# Side-chain changes in a minibinder against a DUF4843 domain-containing protein

The starting design was a 76-residue minibinder that set its first helix and two strands against a DUF4843 domain-containing protein from Bacteroidota.

Target sequence: MKKYTYLIIGLLCLVSAACQKDKLMSFDQKPMVYIYKTSQSWVQSFYTNDSVTYSFAVRPDNTQNDTILIPLRIMGDVVNYDRKVNYELMNSSLADKESYQLLPAVIKAGKFDGHIQVLVKKATSLKEKESRLWVKIIASEDFEPGIVNQLTYLIKINNYLSRPATWTDDYLGKYSNTKYDFIIENTGYISFNEFNESEMFFITQTCKNALLEYESQNNSPLMDEYNEPVVFP

Starting design: GPFTIAEVNALMKLLRKLLKPRGQGVVLAPDPDDPNKARILIRNVYTGEDIRPEILTREQFEALRREVKRALRAMQ

A model of the two together, with the target as the first chain:
Amino acid sequence: MKKYTYLIIGLLCLVSAACQKDKLMSFDQKPMVYIYKTSQSWVQSFYTNDSVTYSFAVRPDNTQNDTILIPLRIMGDVVNYDRKVNYELMNSSLADKESYQLLPAVIKAGKFDGHIQVLVKKATSLKEKESRLWVKIIASEDFEPGIVNQLTYLIKINNYLSRPATWTDDYLGKYSNTKYDFIIENTGYISFNEFNESEMFFITQTCKNALLEYESQNNSPLMDEYNEPVVFP
Amino acid sequence: GPFTIAEVNALMKLLRKLLKPRGQGVVLAPDPDDPNKARILIRNVYTGEDIRPEILTREQFEALRREVKRALRAMQ
């Protein structure tokens, strides 16, 4: 009898605290979540306001998958437990189903930010055709969709080289896929926006040195896809 | 003496082997302003953060080559 008396008193205290917490949360406006769209350029992936491009062609040859992180922000209070963000693939998407997997999105306890996580896979079709994934935030138990123009995002996945937005002919000369691949193999650099004029000249000189060695070892110019010799200015 | 393209390229190949798994890019060439020195630029390819551009004397270049060879043997 005394043992159950202490248990009942302890339970009543827990119920009272839980009820008060629940009432406070139920009176608040339901939190919202949105895609935090920023313009940024970074070496692994290139974000824009409404899209990201991931190319397997600029990665090590053995790369079979990777994870794209799309930043999320909330509107509302931070809480002390994990909250689920629901999202879906829109019907406007044109994507090889073997090229992706949508992963759970969570706003962790104590955080006002998180990510939509998308596994990208090296599907054979990506050699010739870009997968285009339109993801859209939808309501969850924990969140309503927030800012109207920040609820969708385009993920582009491919496995072919293309001219990066950070390429400038002034420093690197005429673009070719062969030249870009040569730069990546010899330097590791896939993006050029973080280099000043002196550094770009230095990258170009280093690539010229590597090209001279290639030509010596092969007794032949490095030929691009246009059947023209690769040259650096 | 002056750096040759061949010796600079040889070290750059070793650096590429060492740095590629670490997600770091590198360029290494004779310094255009002083051929008795070499210039190196290492940058994280995932963040774009500059690790440290340096100008290397012959002694520093040789020390770097020894350390890179040691590190590559430890990876095997």
């Amino acid at each position: 009898m005394k043992k159950y008396t202490y248990l009942i008193i302890g339970l009543l205290c827990l119920v009272s605290a839980a009820c008060q917490k629940d009432k406070l949360m139920s009176f608040d406006q339901k939190p919202m979540v949105y895609i935090y769209k920023t313009s940024q350029s970074w070496v692994q992936s290139f974000y824009t306001n409404d899209s990201v491009t991931y190319s397997f062609a600029v990665r090590p040859d053995n790369t079979q998958n990777d994870t794209i992180l799309i930043p999320l922000r909330i509107m509302g209070d931070v809480v002390n437990y994990d909250r689920k963000v629901n999202y879906e693939l829109m019907n406007s998407s044109l994507a090889d189903k073997e090229s992706y997997q949508l992963l759970p999105a969570v706003i962790k306890a104590g955080k006002f930010d998180g990510h939509i996580q998308v596994l990208v896979k090296k599907a054979t079709s990506l050699k010739e055709k870009e997968s285009r994934l339109w993801v859209k935030i939808i309501a969850s138990e924990d969140f309503e969709p927030g800012i109207v123009n920040q609820l969708t995002y385009l993920i582009k996945i491919n496995n072919y080289l293309s001219r990066p937005a950070t390429w400038t002919d002034d420093y690197l000369g005429k673009y070719s896929n062969t030249k870009y691949d040569f730069i990546i193999e010899n330097t590791g650099y896939i993006s050029f926006n973080e280099f000043n004029e002196s550094e770009m000249f230095f990258i170009t000189q280093t690539c010229k040195n590597a090209l001279l060695e290639y030509e010596s070892q092969n007794n032949s110019p490095l030929m691009d896809e246009y059947n023209e010799p690769v040259v650096f200015p | 003496g002056p750096f040759t393209i061949a010796e600079v390229n040889a070290l750059m190949k070793l650096l590429r082997k060492l740095l590629k798994p670490r997600g770091q890019g590198v360029v290494l060439a004779p310094d255009p302003d002083d051929p008795n020195k070499a210039r190196i630029l290492i940058r994280n390819v995932y963040t774009g953060e500059d690790i440290r551009p340096e100008i290397l004397t012959r002694e520093q270049f040789e020390a770097l080559r020894r350390e890179v060879k040691r590190a590559l043997r430890a990876m095997q």

The binder's first helix ran from target Asn209 and Glu213 towards target Pro60. Its first two strands formed backbone hydrogen bonds with target Thr187 and Tyr189 and covered a largely hydrophobic patch around target Phe195, Phe202 and Ile203, beside the acidic Glu199.

All structures and binding outcomes were computed, and none was measured in the laboratory. Each design was compared with its parent, the best design up to that point. Changes always refer to the binder.

## p.Lys20Arg

Lys20, in the first helix, rested against target Pro60 and was replaced by arginine. With p.Lys20Arg included, the binder was predicted to outbind the parent by a wide margin, and this design became the parent.

Arg20 only grazed target Pro60, while binder Arg43 exchanged packing against target Glu194 for target Trp42. Arginine offers more hydrogen-bond donors than lysine, but the modelled contacts did not explain so large a gain.

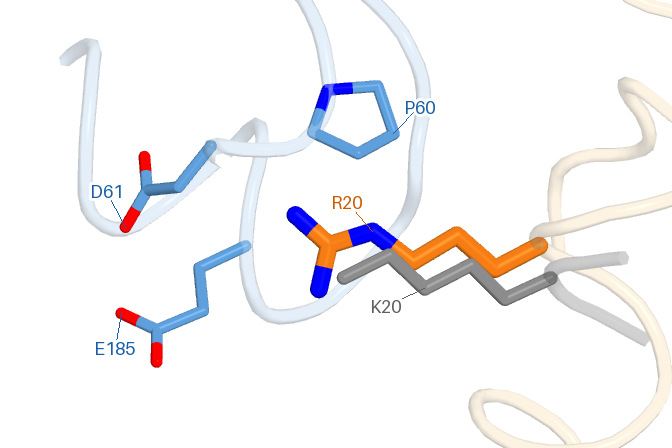
The p.Lys20Arg change, with the old side chain in gray, the new one in orange, and target Pro60, Asp61 and Glu185 in blue. Throughout, dashed lines are the polar contacts of just the one model drawn; the text goes by what most predictions agree on, which may be fewer bonds.

## p.Val27Ser

Val27, in the first strand, contacted target Thr187, Tyr189, Phe202, Ile203 and Thr206. Its replacement by serine was worth a look, because it hardly moved predicted binding. The parent was kept.

Ser27 retained only target Phe202 and Ile203, suggesting that valine's wider contacts were dispensable.

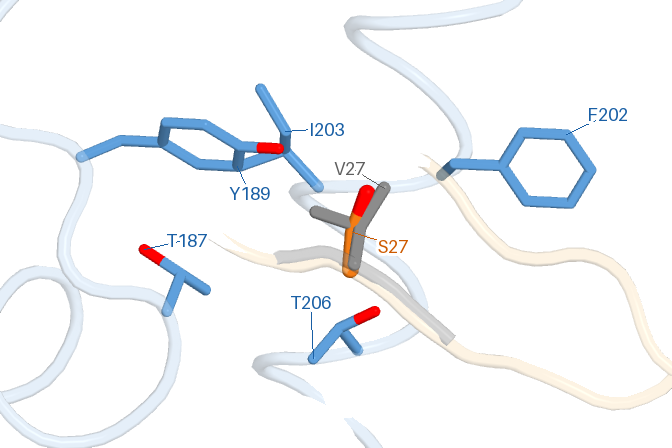
The p.Val27Ser change among target Thr187, Tyr189, Phe202, Ile203 and Thr206.

## p.Asn9Trp

Asn9, in the first helix, lay against target Asn209 and hydrogen-bonded to its backbone. Against the target, the p.Asn9Trp variant was predicted to perform worse than the parent and was set aside.

Trp9 met target Ala210 and Glu213 instead, hydrogen-bonding to the latter. The backbone hydrogen bond from binder Leu28 to target Thr206 disappeared, as did the contact of binder Arg43 with target Trp42. The bulky ring may have prevented close seating against the target helix.

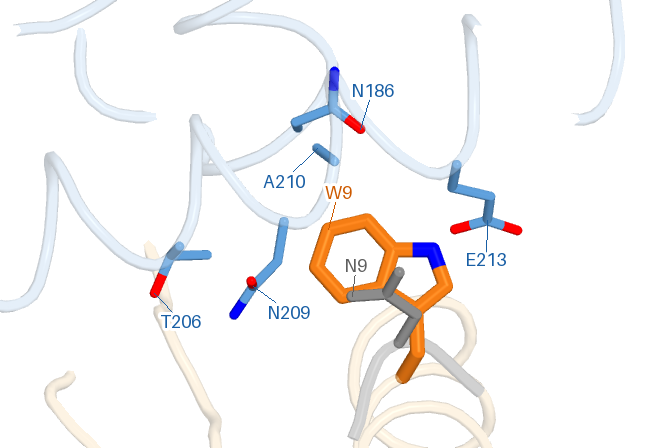
The p.Asn9Trp change beside target Thr206, Asn209, Ala210 and Glu213.

## p.Arg43Met

Arg43, in the second strand, formed a salt bridge with target Glu199 and touched target Trp42, Tyr189 and Phe195. It also hydrogen-bonded to the backbone of target Glu194 and, through its own backbone, to Tyr189. The p.Arg43Met change appeared severely detrimental to predicted binding and was dropped.

No reliable bound arrangement emerged. Methionine is long but uncharged, so the loss of the side chain's polar interactions was a plausible cause.

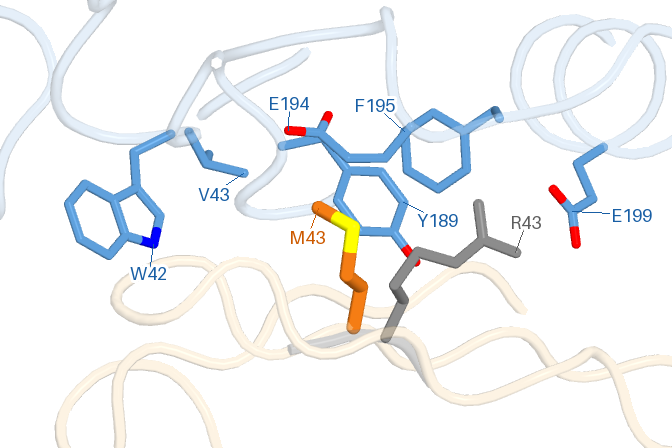
The p.Arg43Met change with target Trp42, Tyr189, Glu194, Phe195 and Glu199.

## p.Gly25Met

Gly25, in the first strand, made a backbone hydrogen bond to target Tyr189. The expectation from modelling was that p.Gly25Met greatly weakened binding, and the parent stood.

The variant could not be placed on the target with confidence. Glycine permits close approach and unusual backbone angles, either of which a side chain might have compromised.

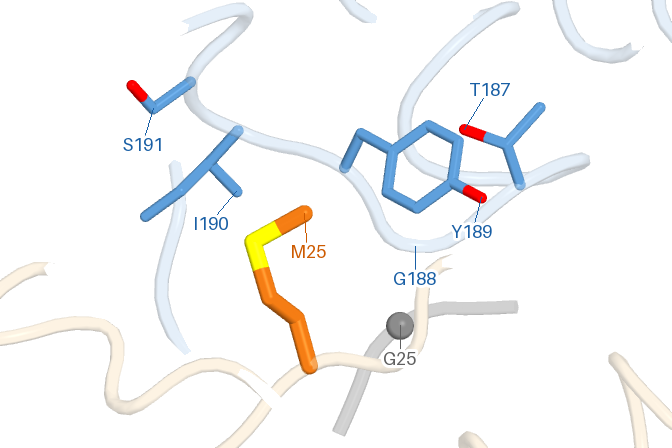
The p.Gly25Met change beside the target segment from Thr187 to Ser191.

## p.Gly25Tyr

The same glycine, with its backbone bond to target Tyr189, was changed to tyrosine. Predicted binding by the p.Gly25Tyr variant trailed far behind that of the parent, so glycine stayed.

The binder's placement was again uncertain. An aromatic ring with a hydroxyl served no better than a flexible chain, consistent with a shortage of room.

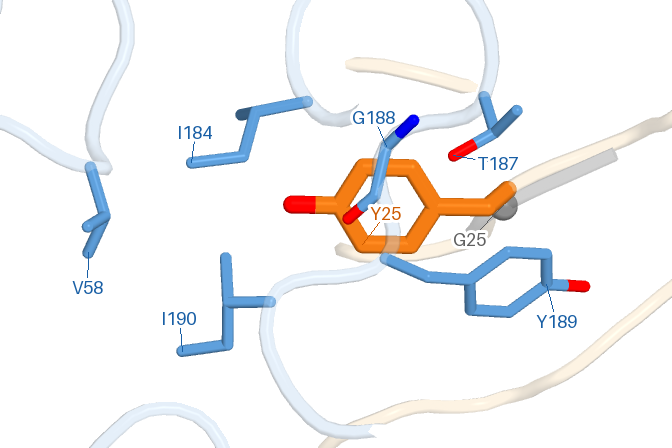
The p.Gly25Tyr variant laid onto the parent's pose, with target Val58, Ile184, Gly188 and Tyr189.

## p.Arg16Val and p.Val27Ala

Arg16, in the first helix, touched target Asn186 and Thr187 and hydrogen-bonded to the backbone of target Glu185, while Val27 sat on the hydrophobic patch. As long as p.Arg16Val and p.Val27Ala were both included, the binder was expected to outbind the parent. Both were carried forward.

Val16 kept target Thr187, and Ala27 kept target Phe202, Ile203 and Thr206. Binder Arg20 gained hydrogen bonds to the backbones of target Val58 and Arg59, along with a contact to target Gly188. The smaller side chains may have let Arg20 settle into place, although neither change could be credited alone.

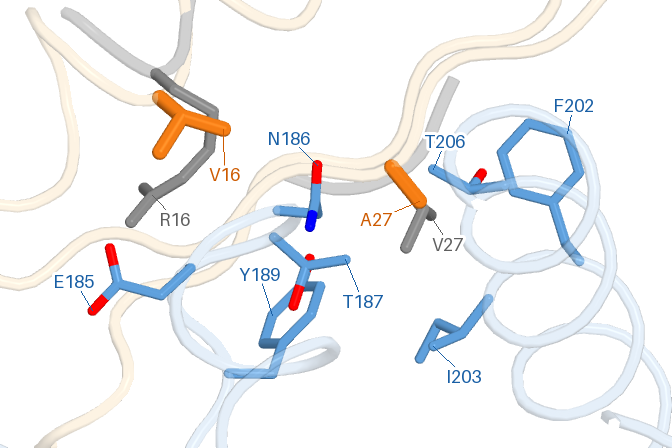
The p.Arg16Val and p.Val27Ala changes with target Glu185, Asn186, Thr187, Phe202, Ile203 and Thr206.

## p.Ala27Thr

Ala27, lying against target Phe202, Ile203 and Thr206, was changed to threonine. This change merited attention because it left predicted binding about where it was. Alanine was retained.

Thr27 additionally reached target Tyr189. As with serine, a small polar side chain seemed acceptable, and the extra contact brought no evident benefit.

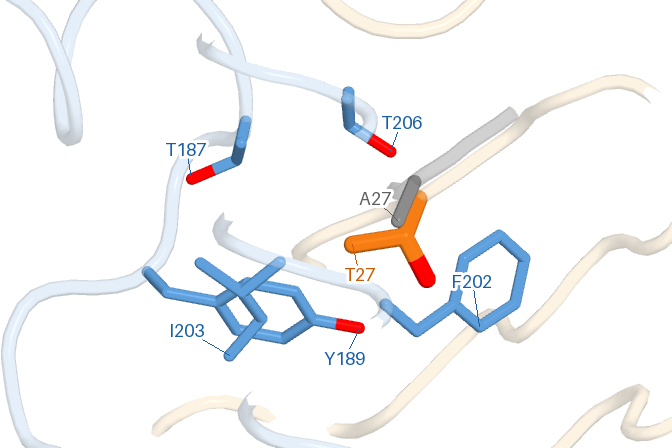
The p.Ala27Thr change among target Tyr189, Phe202, Ile203 and Thr206.

## p.Lys13Asn

Lys13, in the first helix, formed a salt bridge with target Glu213. Against the target, the p.Lys13Asn variant performed on par with the parent in the predictions and was not adopted.

Asn13 made only glancing contact with target Asn186 and Glu213. The salt bridge probably contributed little, as is common where water competes for both charges.

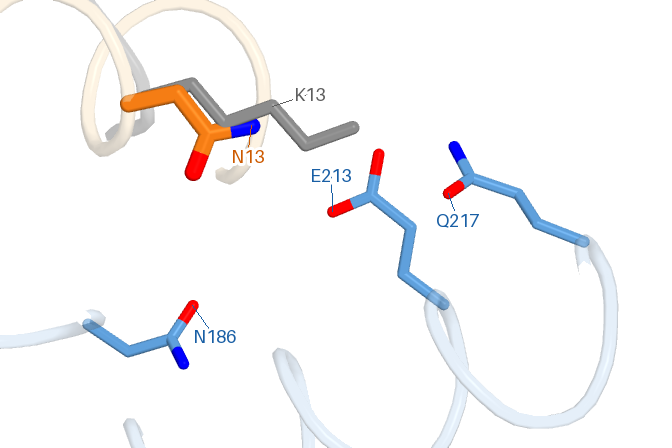
The p.Lys13Asn change near target Asn186, Glu213 and Gln217.

## p.Glu49Ser

Glu49 lay in a binder loop and had no persistent contact with the target. The p.Glu49Ser change appeared inconsequential for computed binding, and the parent remained.

Ser49 was likewise unengaged, which probably explained why removing the charge mattered so little.

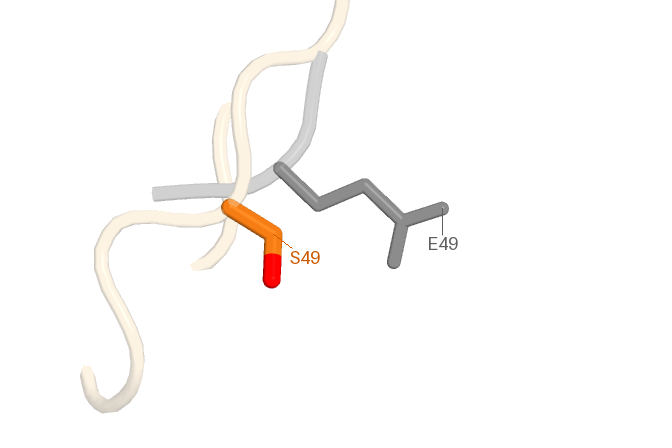
The p.Glu49Ser change, with no target residue near enough to be drawn.

## p.Asn9Phe and p.Ala27Leu

Asn9 hydrogen-bonded to the backbone of target Asn209, and Ala27 touched target Phe202, Ile203 and Thr206. The computed estimate was that p.Asn9Phe and p.Ala27Leu together weakened binding, so neither was kept.

Phe9 moved onto target Ala210 and Glu213, and Leu27 added target Thr187 and Tyr189. Binder Arg20 lost a salt bridge with target Glu185, and binder Leu28 lost its backbone bond to target Thr206. The resemblance to p.Asn9Trp pointed to the aromatic ring, but leucine could also have contributed.

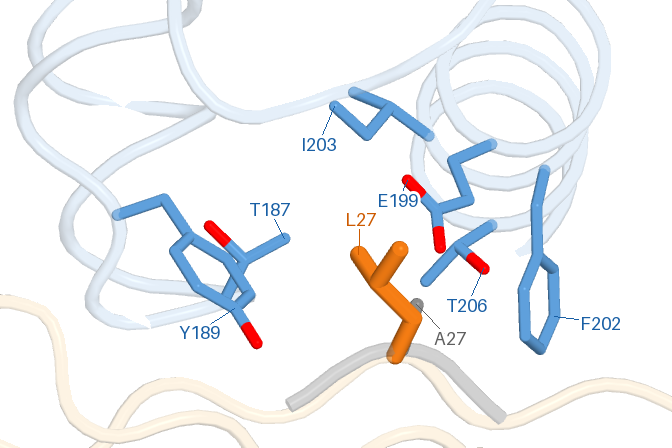
The p.Ala27Leu change with target Thr187, Tyr189, Phe202, Ile203 and Thr206.

## p.Gly25Phe

Gly25, still bonded through its backbone to target Tyr189, was changed to phenylalanine. Modelled binding by this variant fell far short of the parent's, and it was discarded.

No dependable complex was obtained. The shared result with methionine and tyrosine suggested that this position could not accept bulk, although small replacements were not tested.

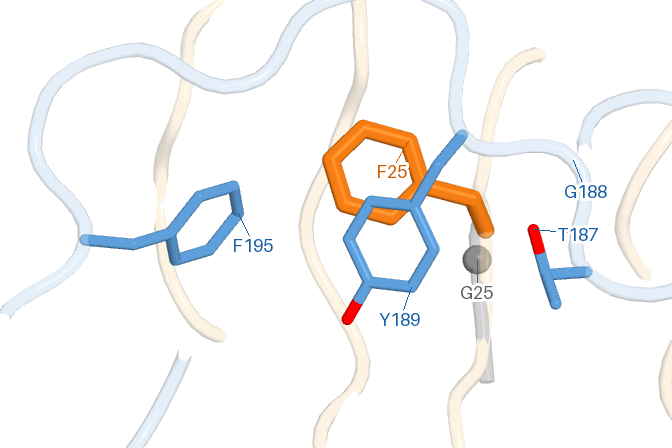
The p.Gly25Phe change beside target Thr187, Gly188, Tyr189 and Phe195.

## p.Tyr46Phe

Tyr46, in a binder loop, lightly brushed target Trp42 and Arg59. With p.Tyr46Phe included, the binder was predicted to track the parent closely, and tyrosine was retained.

Phe46 rested against target Arg59, so the ring seemed to serve about equally well without its hydroxyl.

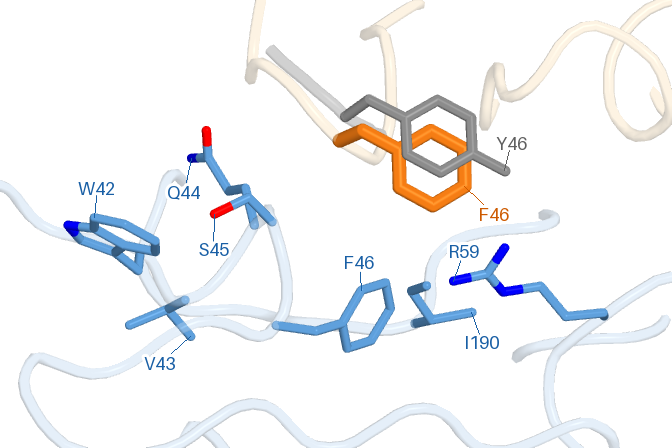
The p.Tyr46Phe change near target Trp42, Arg59 and Ile190.

## p.Ala27Tyr and p.Gly48Ile

Ala27 faced target Phe202, Ile203 and Thr206, while Gly48, in a binder loop, scarcely reached target Glu194. The pairing of p.Ala27Tyr with p.Gly48Ile deserved a look, because it sharply impaired predicted binding. It was not carried forward.

Tyr27 added target Tyr189 and Glu199, Ile48 grazed Glu199, and the binder shifted. Binder Arg20 and Val26 gained contacts, but Asn9, Met12 and Lys13 lost interactions with target Asn209, Thr206 and Glu213, respectively. The tyrosine may have levered the helix away, though its effect was not separated from that of replacing the loop glycine.

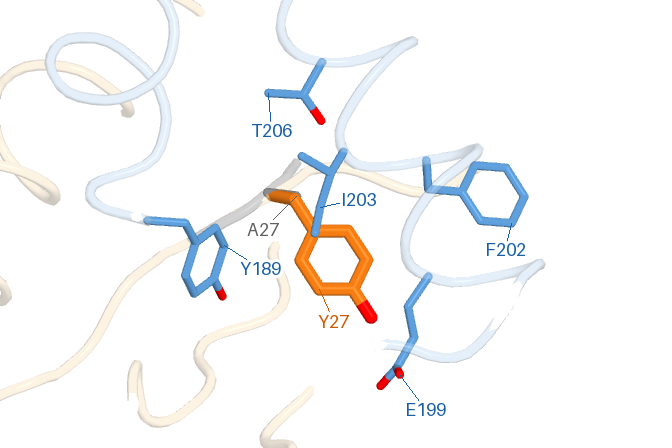
The p.Ala27Tyr change among target Tyr189, Glu199, Phe202, Ile203 and Thr206.

## p.Pro53Asp

Pro53, in the third strand, made no lasting contact with the target. The p.Pro53Asp variant was predicted to perform better against the target than the parent, and replaced it.

Asp53 lay near target Glu199, a pairing of like charges that did not explain the gain. Removing proline may have regularised the strand by restoring a backbone hydrogen-bond donor, but this remained conjecture.

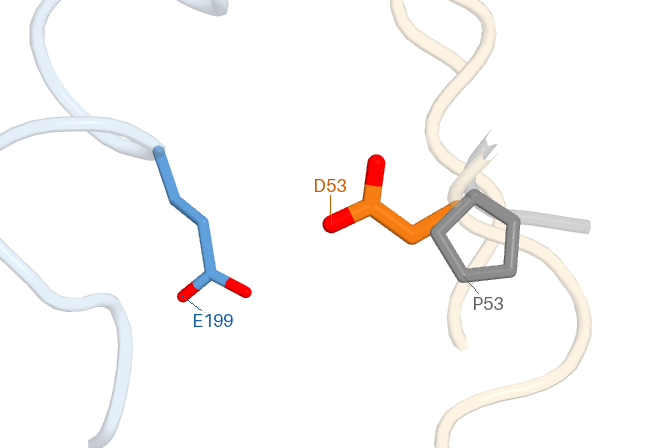
The p.Pro53Asp change with target Glu199.

## p.Val45Met

Val45, in a binder loop, leaned on target Tyr189 and Ile190. The p.Val45Met change appeared neutral for predicted binding and was not retained.

Met45 kept both partners. Binder Arg43 gained a hydrogen bond to the backbone of target Asn193, while target Tyr189 lost its packing with Arg43 and its bond to binder Gly25. These adjustments may have offset one another.

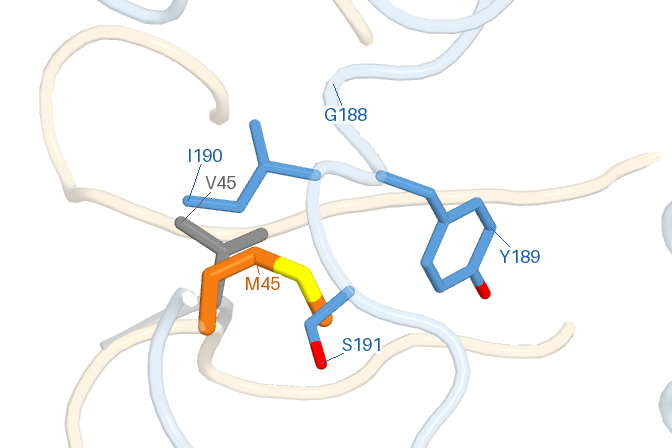
The p.Val45Met change beside target Gly188, Tyr189, Ile190 and Ser191.

## p.Ile5Val and p.Arg43Lys

Ile5, in the first helix, touched target Asn209, and Arg43 engaged target Tyr189, Glu194, Phe195 and Glu199. The prediction was that p.Ile5Val with p.Arg43Lys left binding essentially unchanged, so the parent was kept.

Val5 still reached Asn209. Lys43 preserved arginine's partners, including the salt bridge, and made a backbone hydrogen bond to Tyr189. Binder Met12 and Leu41 lost contact with target Thr187 and Ile203, respectively. Set beside p.Arg43Met, this suggested that position 43 needed a positively charged hydrogen-bond donor.

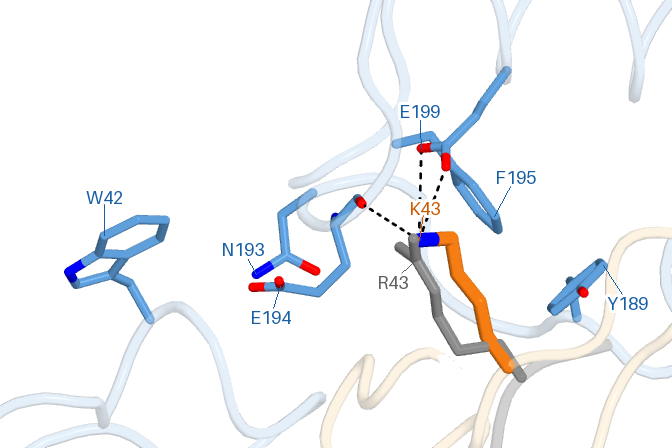
The p.Arg43Lys change with target Tyr189, Glu194, Phe195 and Glu199.

## The best design and the target's preferences

The best design combined p.Arg16Val, p.Lys20Arg, p.Val27Ala and p.Pro53Asp. Its interface was confidently modelled, and its predicted binding far surpassed that of the starting design.

Best design: GPFTIAEVNALMKLLVKLLRPRGQGVALAPDPDDPNKARILIRNVYTGEDIRDEILTREQFEALRREVKRALRAMQ

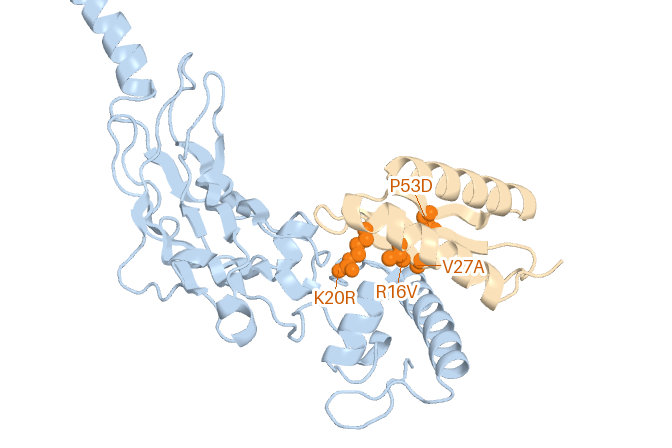
The whole complex, with the target in pale blue, the binder in pale orange, and side chains differing from the start as orange spheres.

The predictions favored a binder whose strands lay close against the target's Thr187 to Tyr189 segment and hydrophobic patch, with binder Ala27, Ala29 and Leu41 covering target Phe202. This arrangement was best served by glycine at position 25, a small residue at 27, and arginine or lysine at 43 opposite target Glu199. In the helix, they favored asparagine at 9, bonded to the backbone of target Asn209, and arginine at 20, reaching target Val58, Arg59 and Glu185. Valine at 16 was favored in company with alanine at 27, and aspartate over proline at 53 for uncertain reasons.

Binder positions 5, 13, 45, 46 and 49 tolerated the replacements tried. The changes to avoid, on these predictions, were bulk at 25, loss of the positive charge at 43, an aromatic ring at 9 and, less certainly because they were tested only in pairs, large side chains at 27 or 48.